User: The target is the UPF0292 protein Metho_2203 from Methanomethylovorans: MSKNFNTHRISGQDIILKAPMFVYRKRLELMEELLEELLCFSSEGNMILVEGKRDRASLEKLGIKGKIELVTYYPLTDICEKIAATGKEVVILTDWDRRGAILEKKIAGHLEHYGVKIKHQLRERVLSLVQKDIKDVESLYTHIQRLKQIADPGYNYNNTDDNVFI

The starting minibinder is: MTEEDKEYLREVLEQIIESAESYREQGLSNDEIADLLEDEFSEGDDYVQLFVAYVIFLALETGSFSEEIIRNAFDEFLDYEN

Here is the predicted structure of the unmutated complex.
């Protein structure tokens, strides 16, 4: 039986949903739980590793407050020494395409040599929720805003206190 | 989803079918079955919770938690997630 899910107009574009609205609402709920987990992780002084400034900006718009390190801007050994000196854990949020996955493994191997603990399950959860839709942290803020618009068609986040969301 | 996740989800599918059959034999309403299935898998991985949500929606929309409807929801969910 062919499924005919609602067409939604968002930002002047028609979007055809590939699943029932109820499933998008559940996905948003799970994404909000993940964001809270990332926030708690960061607020405890643990580090988030991303590839570039746009990835960092995306997380900052989502309210992630702690240390976000740019792994492509410094020698990896310098980053590892810095992290090891803190005694804190890390999560590696490089892109989840083939190149980003290879980079993640390279970074993880170096961090393990320095005795740094890696929260692999947190990266795995991020991928499980977004991998089919986006390829990087850079897109995460916009993706979540799109999920909110899909899950609540009457939601207009521009009429809320936008500075609170940023 | 990894291949390991898909294999586990096939096990979850069979658990849902078995539970739904038991609940139907007990005479539970579709709303009661939905609540029980959601509770049963509420501690599961994200993809499990998303799959259960898909099953519940489809079953409530069609009016049945039949094995046929649940297996159809599984096939559609896999297409959606891949």
């Amino acid at each position: 039986m062919s499924k005919n899910f609602n067409t939604h107009r968002i930002s002047g574009q028609d979007i055809i949903l590939k699943a029932p609205m109820f499933v998008y609402r559940k996905r948003l709920e799970l994404m909000e739980e993940l964001l809270e987990e990332l926030l708690c992780f960061s607020s405890e002084g643990n580090m988030i590793l991303v590839e570039g400034k746009r990835d960092r900006a995306s997380l900052e718009k989502l309210g992630i407050k702690g240390k976000i390190e740019l792994v492509t801007y410094y020698p990896l050994t310098d980053i590892c020494e810095k992290i090891a000196a803190t005694g804190k854990e890390v999560v590696i949020l490089t892109d989840w395409d083939r190149r980003g996955a290879i980079l993640e493994k390279k970074i993880a191997g170096h961090l393990e040599h320095y005795g740094v603990k890696i929260k692999h399950q947190l990266r795995e959860r991020v991928l499980s929720l977004v991998q089919k839709d986006i390829k990087d942290v850079e897109s995460l803020y916009t993706h979540i805003q799109r999920l909110k618009q899909i899950a609540d068609p009457g939601y207009n986040y521009n009429n809320t206190d936008d500075n609170v969301f940023i | 989803m990894t291949e390991e996740d898909k294999e586990y989800l096939r096990e979850v599918l069979e658990q849902i079918i078995e539970s739904a059959e038991s609940y139907r034999e007990q005479g539970l309403s579709n709303d009661e079955i939905a609540d029980l299935l959601e509770d049963e898998f509420s501690e599961g991985d994200d993809y499990v919770q998303l799959f259960v949500a898909y099953v519940i929606f489809l079953a409530l929309e069609t009016g049945s938690f039949s094995e046929e409807i649940i297996r159809n929801a599984f096939d559609e969910f896999l297409d959606y997630e891949n």

Where do they meet?

Model: The binder's third and fourth helices face a target helix bearing F22, V23, K26, R27 and L30, with A19 and P20 just before it and R125 to K132 alongside. Every structure and binding effect here is a computed prediction, with no laboratory measurement behind it.

User: I'll compare each binder mutant with the parent, the best design so far. Binder L50 rests on target K26, R27 and L30, and F57 on target P20 and F22. Tell me whether L50V+F57W affects binding.

Model: It seems to: predicted binding weakens, and no reliable pose emerges. Valine may reach too little of the target, or tryptophan may crowd it.

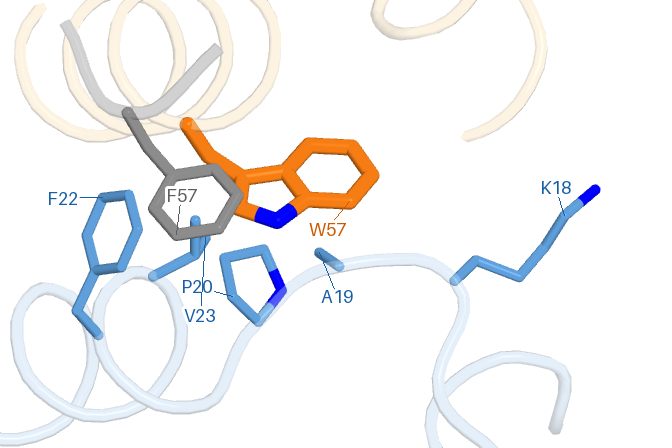
F57W near target P20 and F22, with the old side chain gray, the new one orange and target residues blue. Dashes in these pictures mark polar contacts in a single prediction; the discussion ignores those that don't recur across predictions.

User: D31 and E43 make no lasting contact, while E81 forms a salt bridge with target R27 and touches K132. How does D31E+E43D+E81M affect the bound state?

Model: Its predicted stability is about the same, so the parent stays. M81 only grazes target S128 and K132. The salt bridge may be dispensable, or new contacts, such as binder Y54 and Y80 with target I166, may compensate.

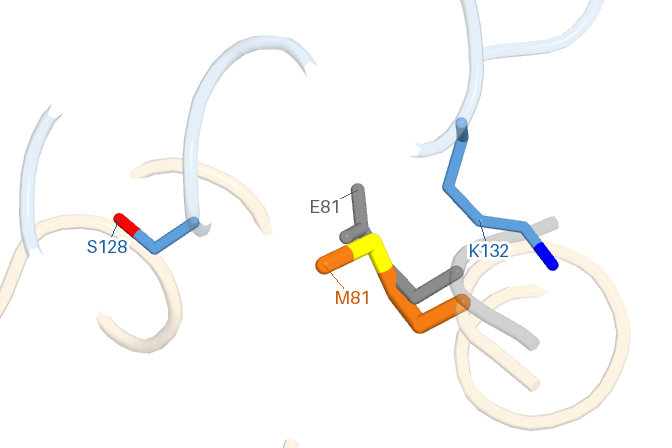
E81M near target S128 and K132, with the old binder overlaid on the new pose.

User: Y80 lies against target K18, A19, Y24 and K132, next to E81 and its salt bridge. Does Y80L+E81M help or hurt?

Model: It is predicted to hurt, leaving the pose uncertain. E81M was tolerated in the previous combination, so suspicion falls on losing the broad ring at 80.

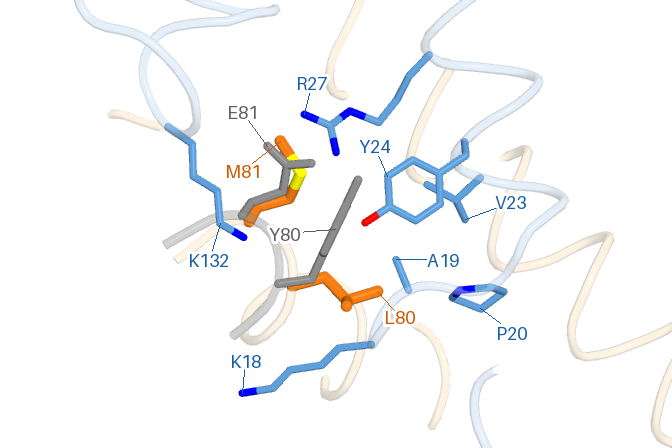
Y80L+E81M near target K18, A19, Y24, R27 and K132.

User: What's the verdict on L50V+E61H? L50 touches target K26, R27 and L30, and E61 has no steady partner.

Model: Very unfavorable: much weaker predicted binding, with no dependable pose. Both mutants containing L50V fare poorly, hinting that leucine's length matters, though neither isolates it.

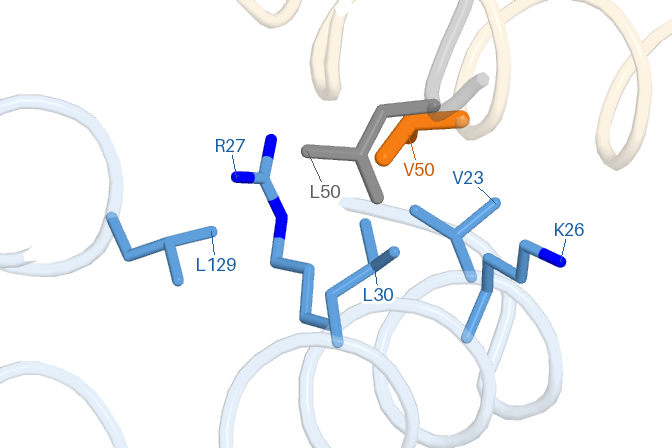
L50V near target K26, R27 and L30.

User: Beside L50, A53 sits against target F22 and K26, while L58 has no lasting contact. Tag L50E+A53R+L58A as better, worse or tie.

Model: Far worse in the prediction, with no settled placement. Two nonpolar contact residues become charged, and arginine may be both too large and repelled by target K26.

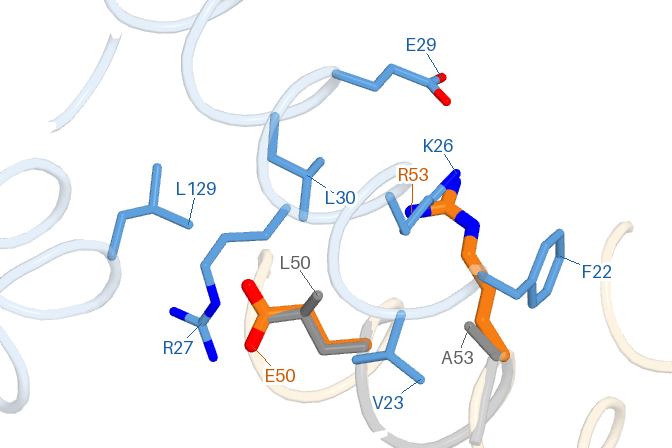
L50E+A53R overlaid on the parent's pose, near target F22, K26, R27 and L30.

User: D46 touches target L30 and L129 and pairs with R125. Does D46S+Y80Q+E81R, which also alters the ring by target A19 and the acid by R27, affect binding?

Model: It seems to: modelled binding weakens greatly, and the pose is unresolved. Two salt-bridging acids and a ring go at once, and R81 could repel target R27.

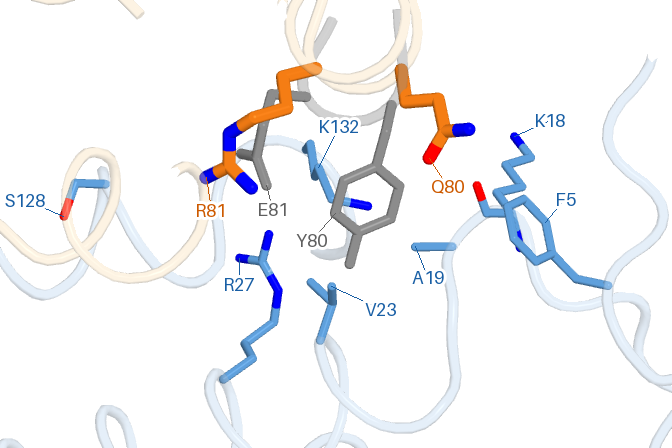
Y80Q+E81R overlaid on the parent's pose, near target K18, A19, R27 and K132.

User: What does D46V+L58D do to the bound state? It replaces the partner of target R125 and a leucine with no steady contact.

Model: The bound state is predicted to be stabilised, and this becomes the parent. V46 packs against target R125, S128 and L129, while D58 brushes K3. Binder Y47 gains contact with target S128 and a hydrogen bond to Q131, and binder Q49 reaches target L30. Valine may suit this partly nonpolar patch better than a charge, though the credit cannot be divided.

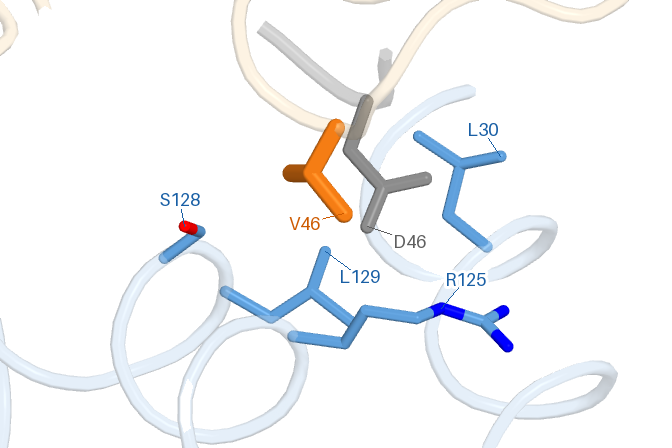
D46V near target L30, R125, S128 and L129.

User: Does L50Q alone help or hurt, at the leucine touching target K26, R27 and L30?

Model: It hurts badly in the prediction, and no convincing pose remains. Target L30 and the carbon stems of K26 and R27 probably want a nonpolar partner of leucine's shape, which would also fit the valine and glutamate mutants.

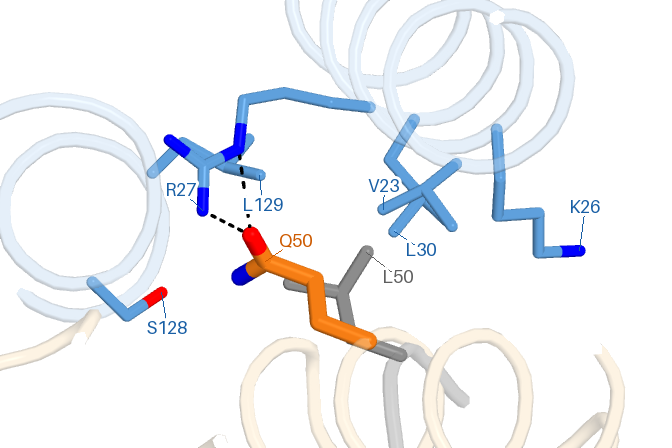
L50Q near target K26, R27 and L30.

User: E76 lies against target K3 and forms a salt bridge with it. Your verdict on E76Q?

Model: Indifferent: no real predicted change, so it is not kept. Q76 still lies against K3, suggesting that the charge adds little.

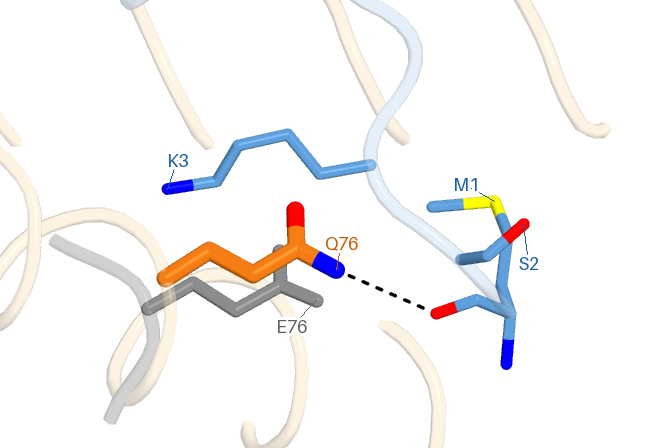
E76Q near target M1, S2 and K3.

User: D58 just brushes target K3. Is D58N better, worse or a tie?

Model: A predicted tie, so D58 stays. N58 hydrogen-bonds to K3, so a neutral polar group apparently serves about as well.

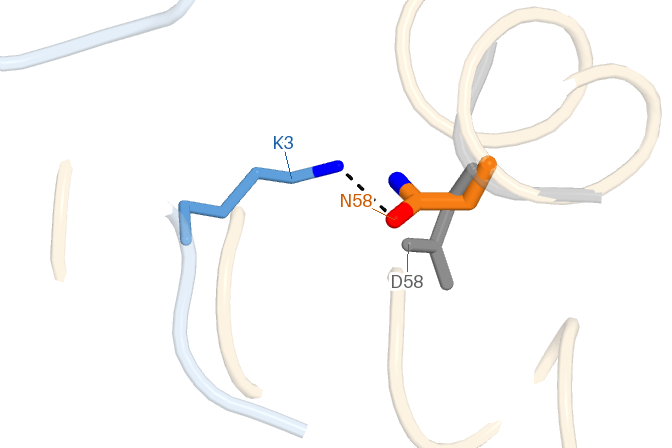
D58N near target K3.

User: A53 touches target F22 and K26, Y80 touches K18, A19 and K132, and E81 pairs with R27. Tell me whether A53V+Y80F+E81M affects binding.

Model: It seems to: computed binding weakens sharply, without a trustworthy pose. Branched valine may crowd position 53, or the tyrosine hydroxyl may matter; this mutant cannot say which.

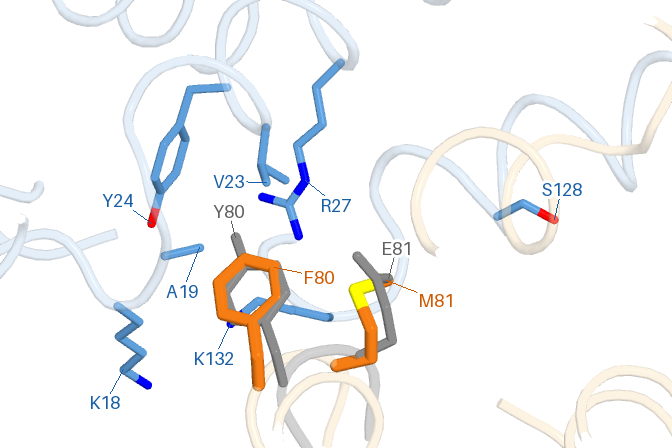
Y80F+E81M near target K18, A19, R27 and K132.

User: Y47 contacts target S128 and hydrogen-bonds to Q131, and E81 still pairs with R27. How would you characterise the bound state with Y47K+E81P?

Model: Strongly destabilised, by prediction, with no clear pose. Lysine brings positive charge to an already basic surface, and proline may disrupt the end of the binder's helix.

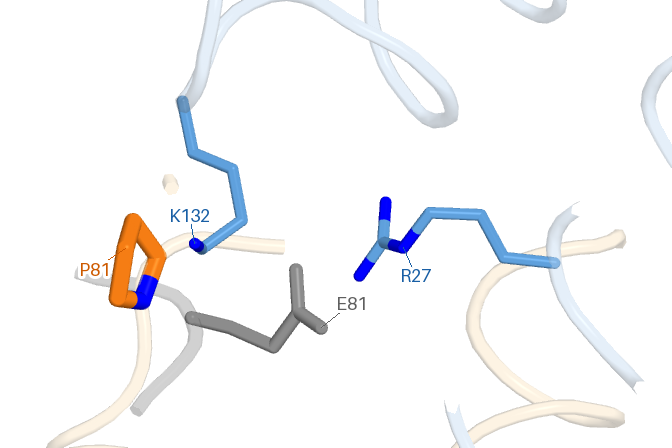
E81P overlaid on the parent's pose, near target R27 and K132.

User: Y54 rests on target P20 and V23. Does Y54I help or hurt?

Model: It is predicted to help greatly, and becomes the parent. I54 packs against target F22 and V23, while binder Y80 trades target K18 and K132 for P20. A compact hydrophobic side chain may fit this nonpolar patch more snugly in this setting.

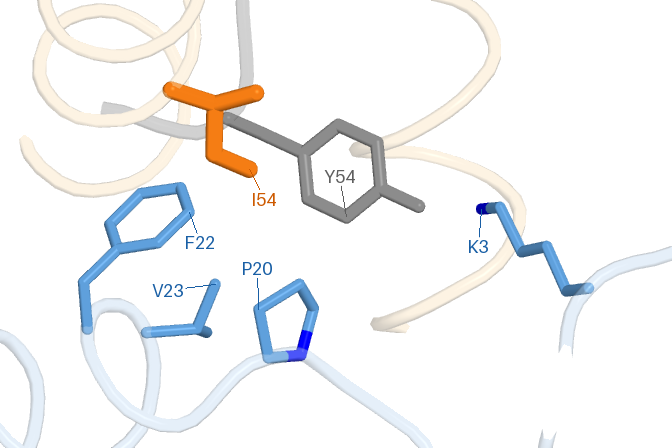
Y54I near target P20, F22 and V23.

User: Now I54 touches target F22 and V23, F57 touches F22, and E76 grazes K3. What's the verdict on I54Y+F57G+E76Q?

Model: Favorable: stronger predicted binding, making this the parent. The pose shifts, and Y54 spans target F5, A19, P20 and V23. G57 only skims P20 and F22, Q76 lies against K3, and binder E38 and A53 gain contact with target F22. Removing the ring at 57 may make room for a pose that suits tyrosine, though no mutant isolates F57G.

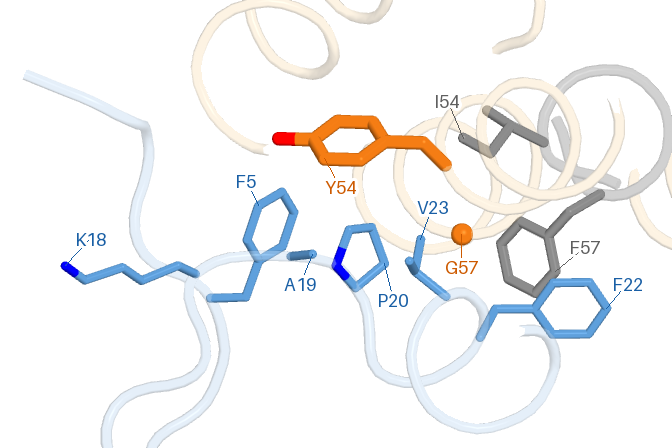
I54Y+F57G near target F5, A19, P20, F22 and V23.

User: E38 touches target F22 and pairs with K26, close to the like-charged E29. Q49 touches target L30, and L50 keeps its usual partners. Tag E38D+Q49R+L50N.

Model: Much worse, as predicted, with the placement in doubt. A polar residue at 50 echoes L50Q, though the other two mutations may contribute.

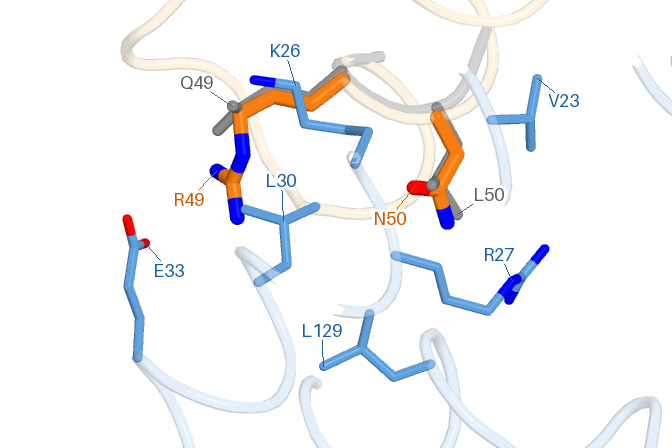
Q49R+L50N overlaid on the parent's pose, near target K26, R27 and L30.

User: Binder M1 grazes target Q131, V46 touches S128 and L129, and Y54 covers F5, A19, P20 and V23. Does M1F+V46L+Y54L affect binding?

Model: It seems to: expected binding falls steeply, and no firm pose appears. All three remain hydrophobic, so shape may be responsible, but the contacts do not single out a cause.

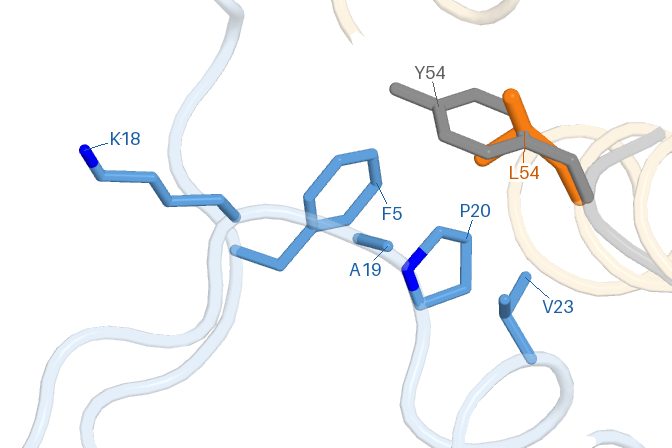
Y54L overlaid on the parent's pose, near target F5, A19, P20 and V23.

User: E38 pairs with target K26, A53 touches F22, V23 and K26, and Y80 touches K18, A19 and K132. What does E38Y+A53F+Y80W do to the bound state?

Model: It is heavily destabilised in the model. Y38 hydrogen-bonds to target K26, F53 touches F22 and K26, and W80 adds V23 and Y24. But binder L50 loses target K26, and binder Y54 loses F5 and A19, so the added bulk may displace useful packing.

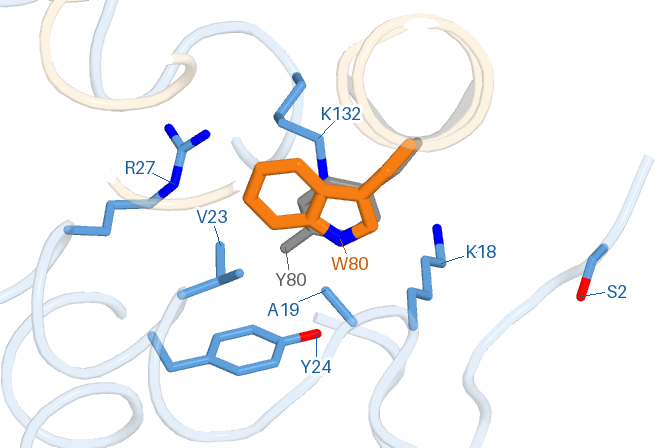
Y80W near target K18, A19, V23, Y24 and K132.

User: Y54 covers target F5, A19, P20 and V23, and D58 now forms a salt bridge with K3. Does Y54Q+D58A help or hurt?

Model: It hurts predicted binding. Q54 keeps only target P20 and V23, A58 grazes P20, and binder Q76 loses target K3. The smaller footprint and the lost hold on K3 could both contribute.

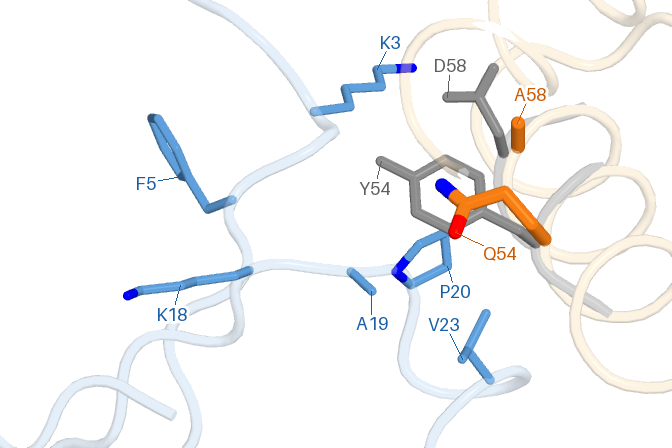
Y54Q+D58A near target K3, F5, A19, P20 and V23.

User: Which design comes out best overall?

Model: The one carrying D46V+F57G+L58D+E76Q, with tyrosine restored at 54. It is predicted to bind far better than the start, with a confidently modelled interface: MTEEDKEYLREVLEQIIESAESYREQGLSNDEIADLLEDEFSEGDVYVQLFVAYVIGDALETGSFSEEIIRNAFDQFLDYEN

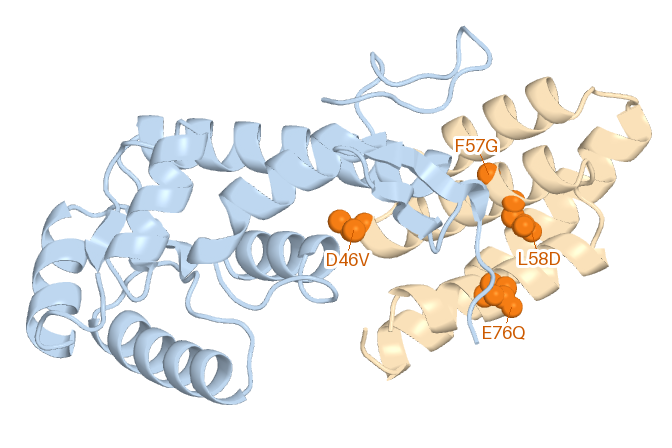
The final complex, target pale blue and binder pale orange, with side chains that differ from the start as orange spheres.

User: What does this target want from a binder?

Model: The predictions favor nonpolar packing along the binder's third helix: leucine at 50 against target K26, R27 and L30, valine at 46 by S128 and L129, and small alanine at 53 by F22. Position 54 depends on its surroundings, with isoleucine favored alongside F57, and tyrosine in the best design, alongside G57 and Q76. Binder Y47 and Y80 add aromatic contacts, though neither is tested alone.

Charge looks more negotiable. Binder E38, D58 and E81 pair with target K26, K3 and R27, yet neutral replacements at 58, 76 and 81 appeared in ties with earlier parents. The clearest thing to avoid is a polar residue at 50. On the evidence of combined mutations, the predictions also disfavor shortening that leucine, enlarging A53, replacing Y80, or adding positive charge near this basic surface.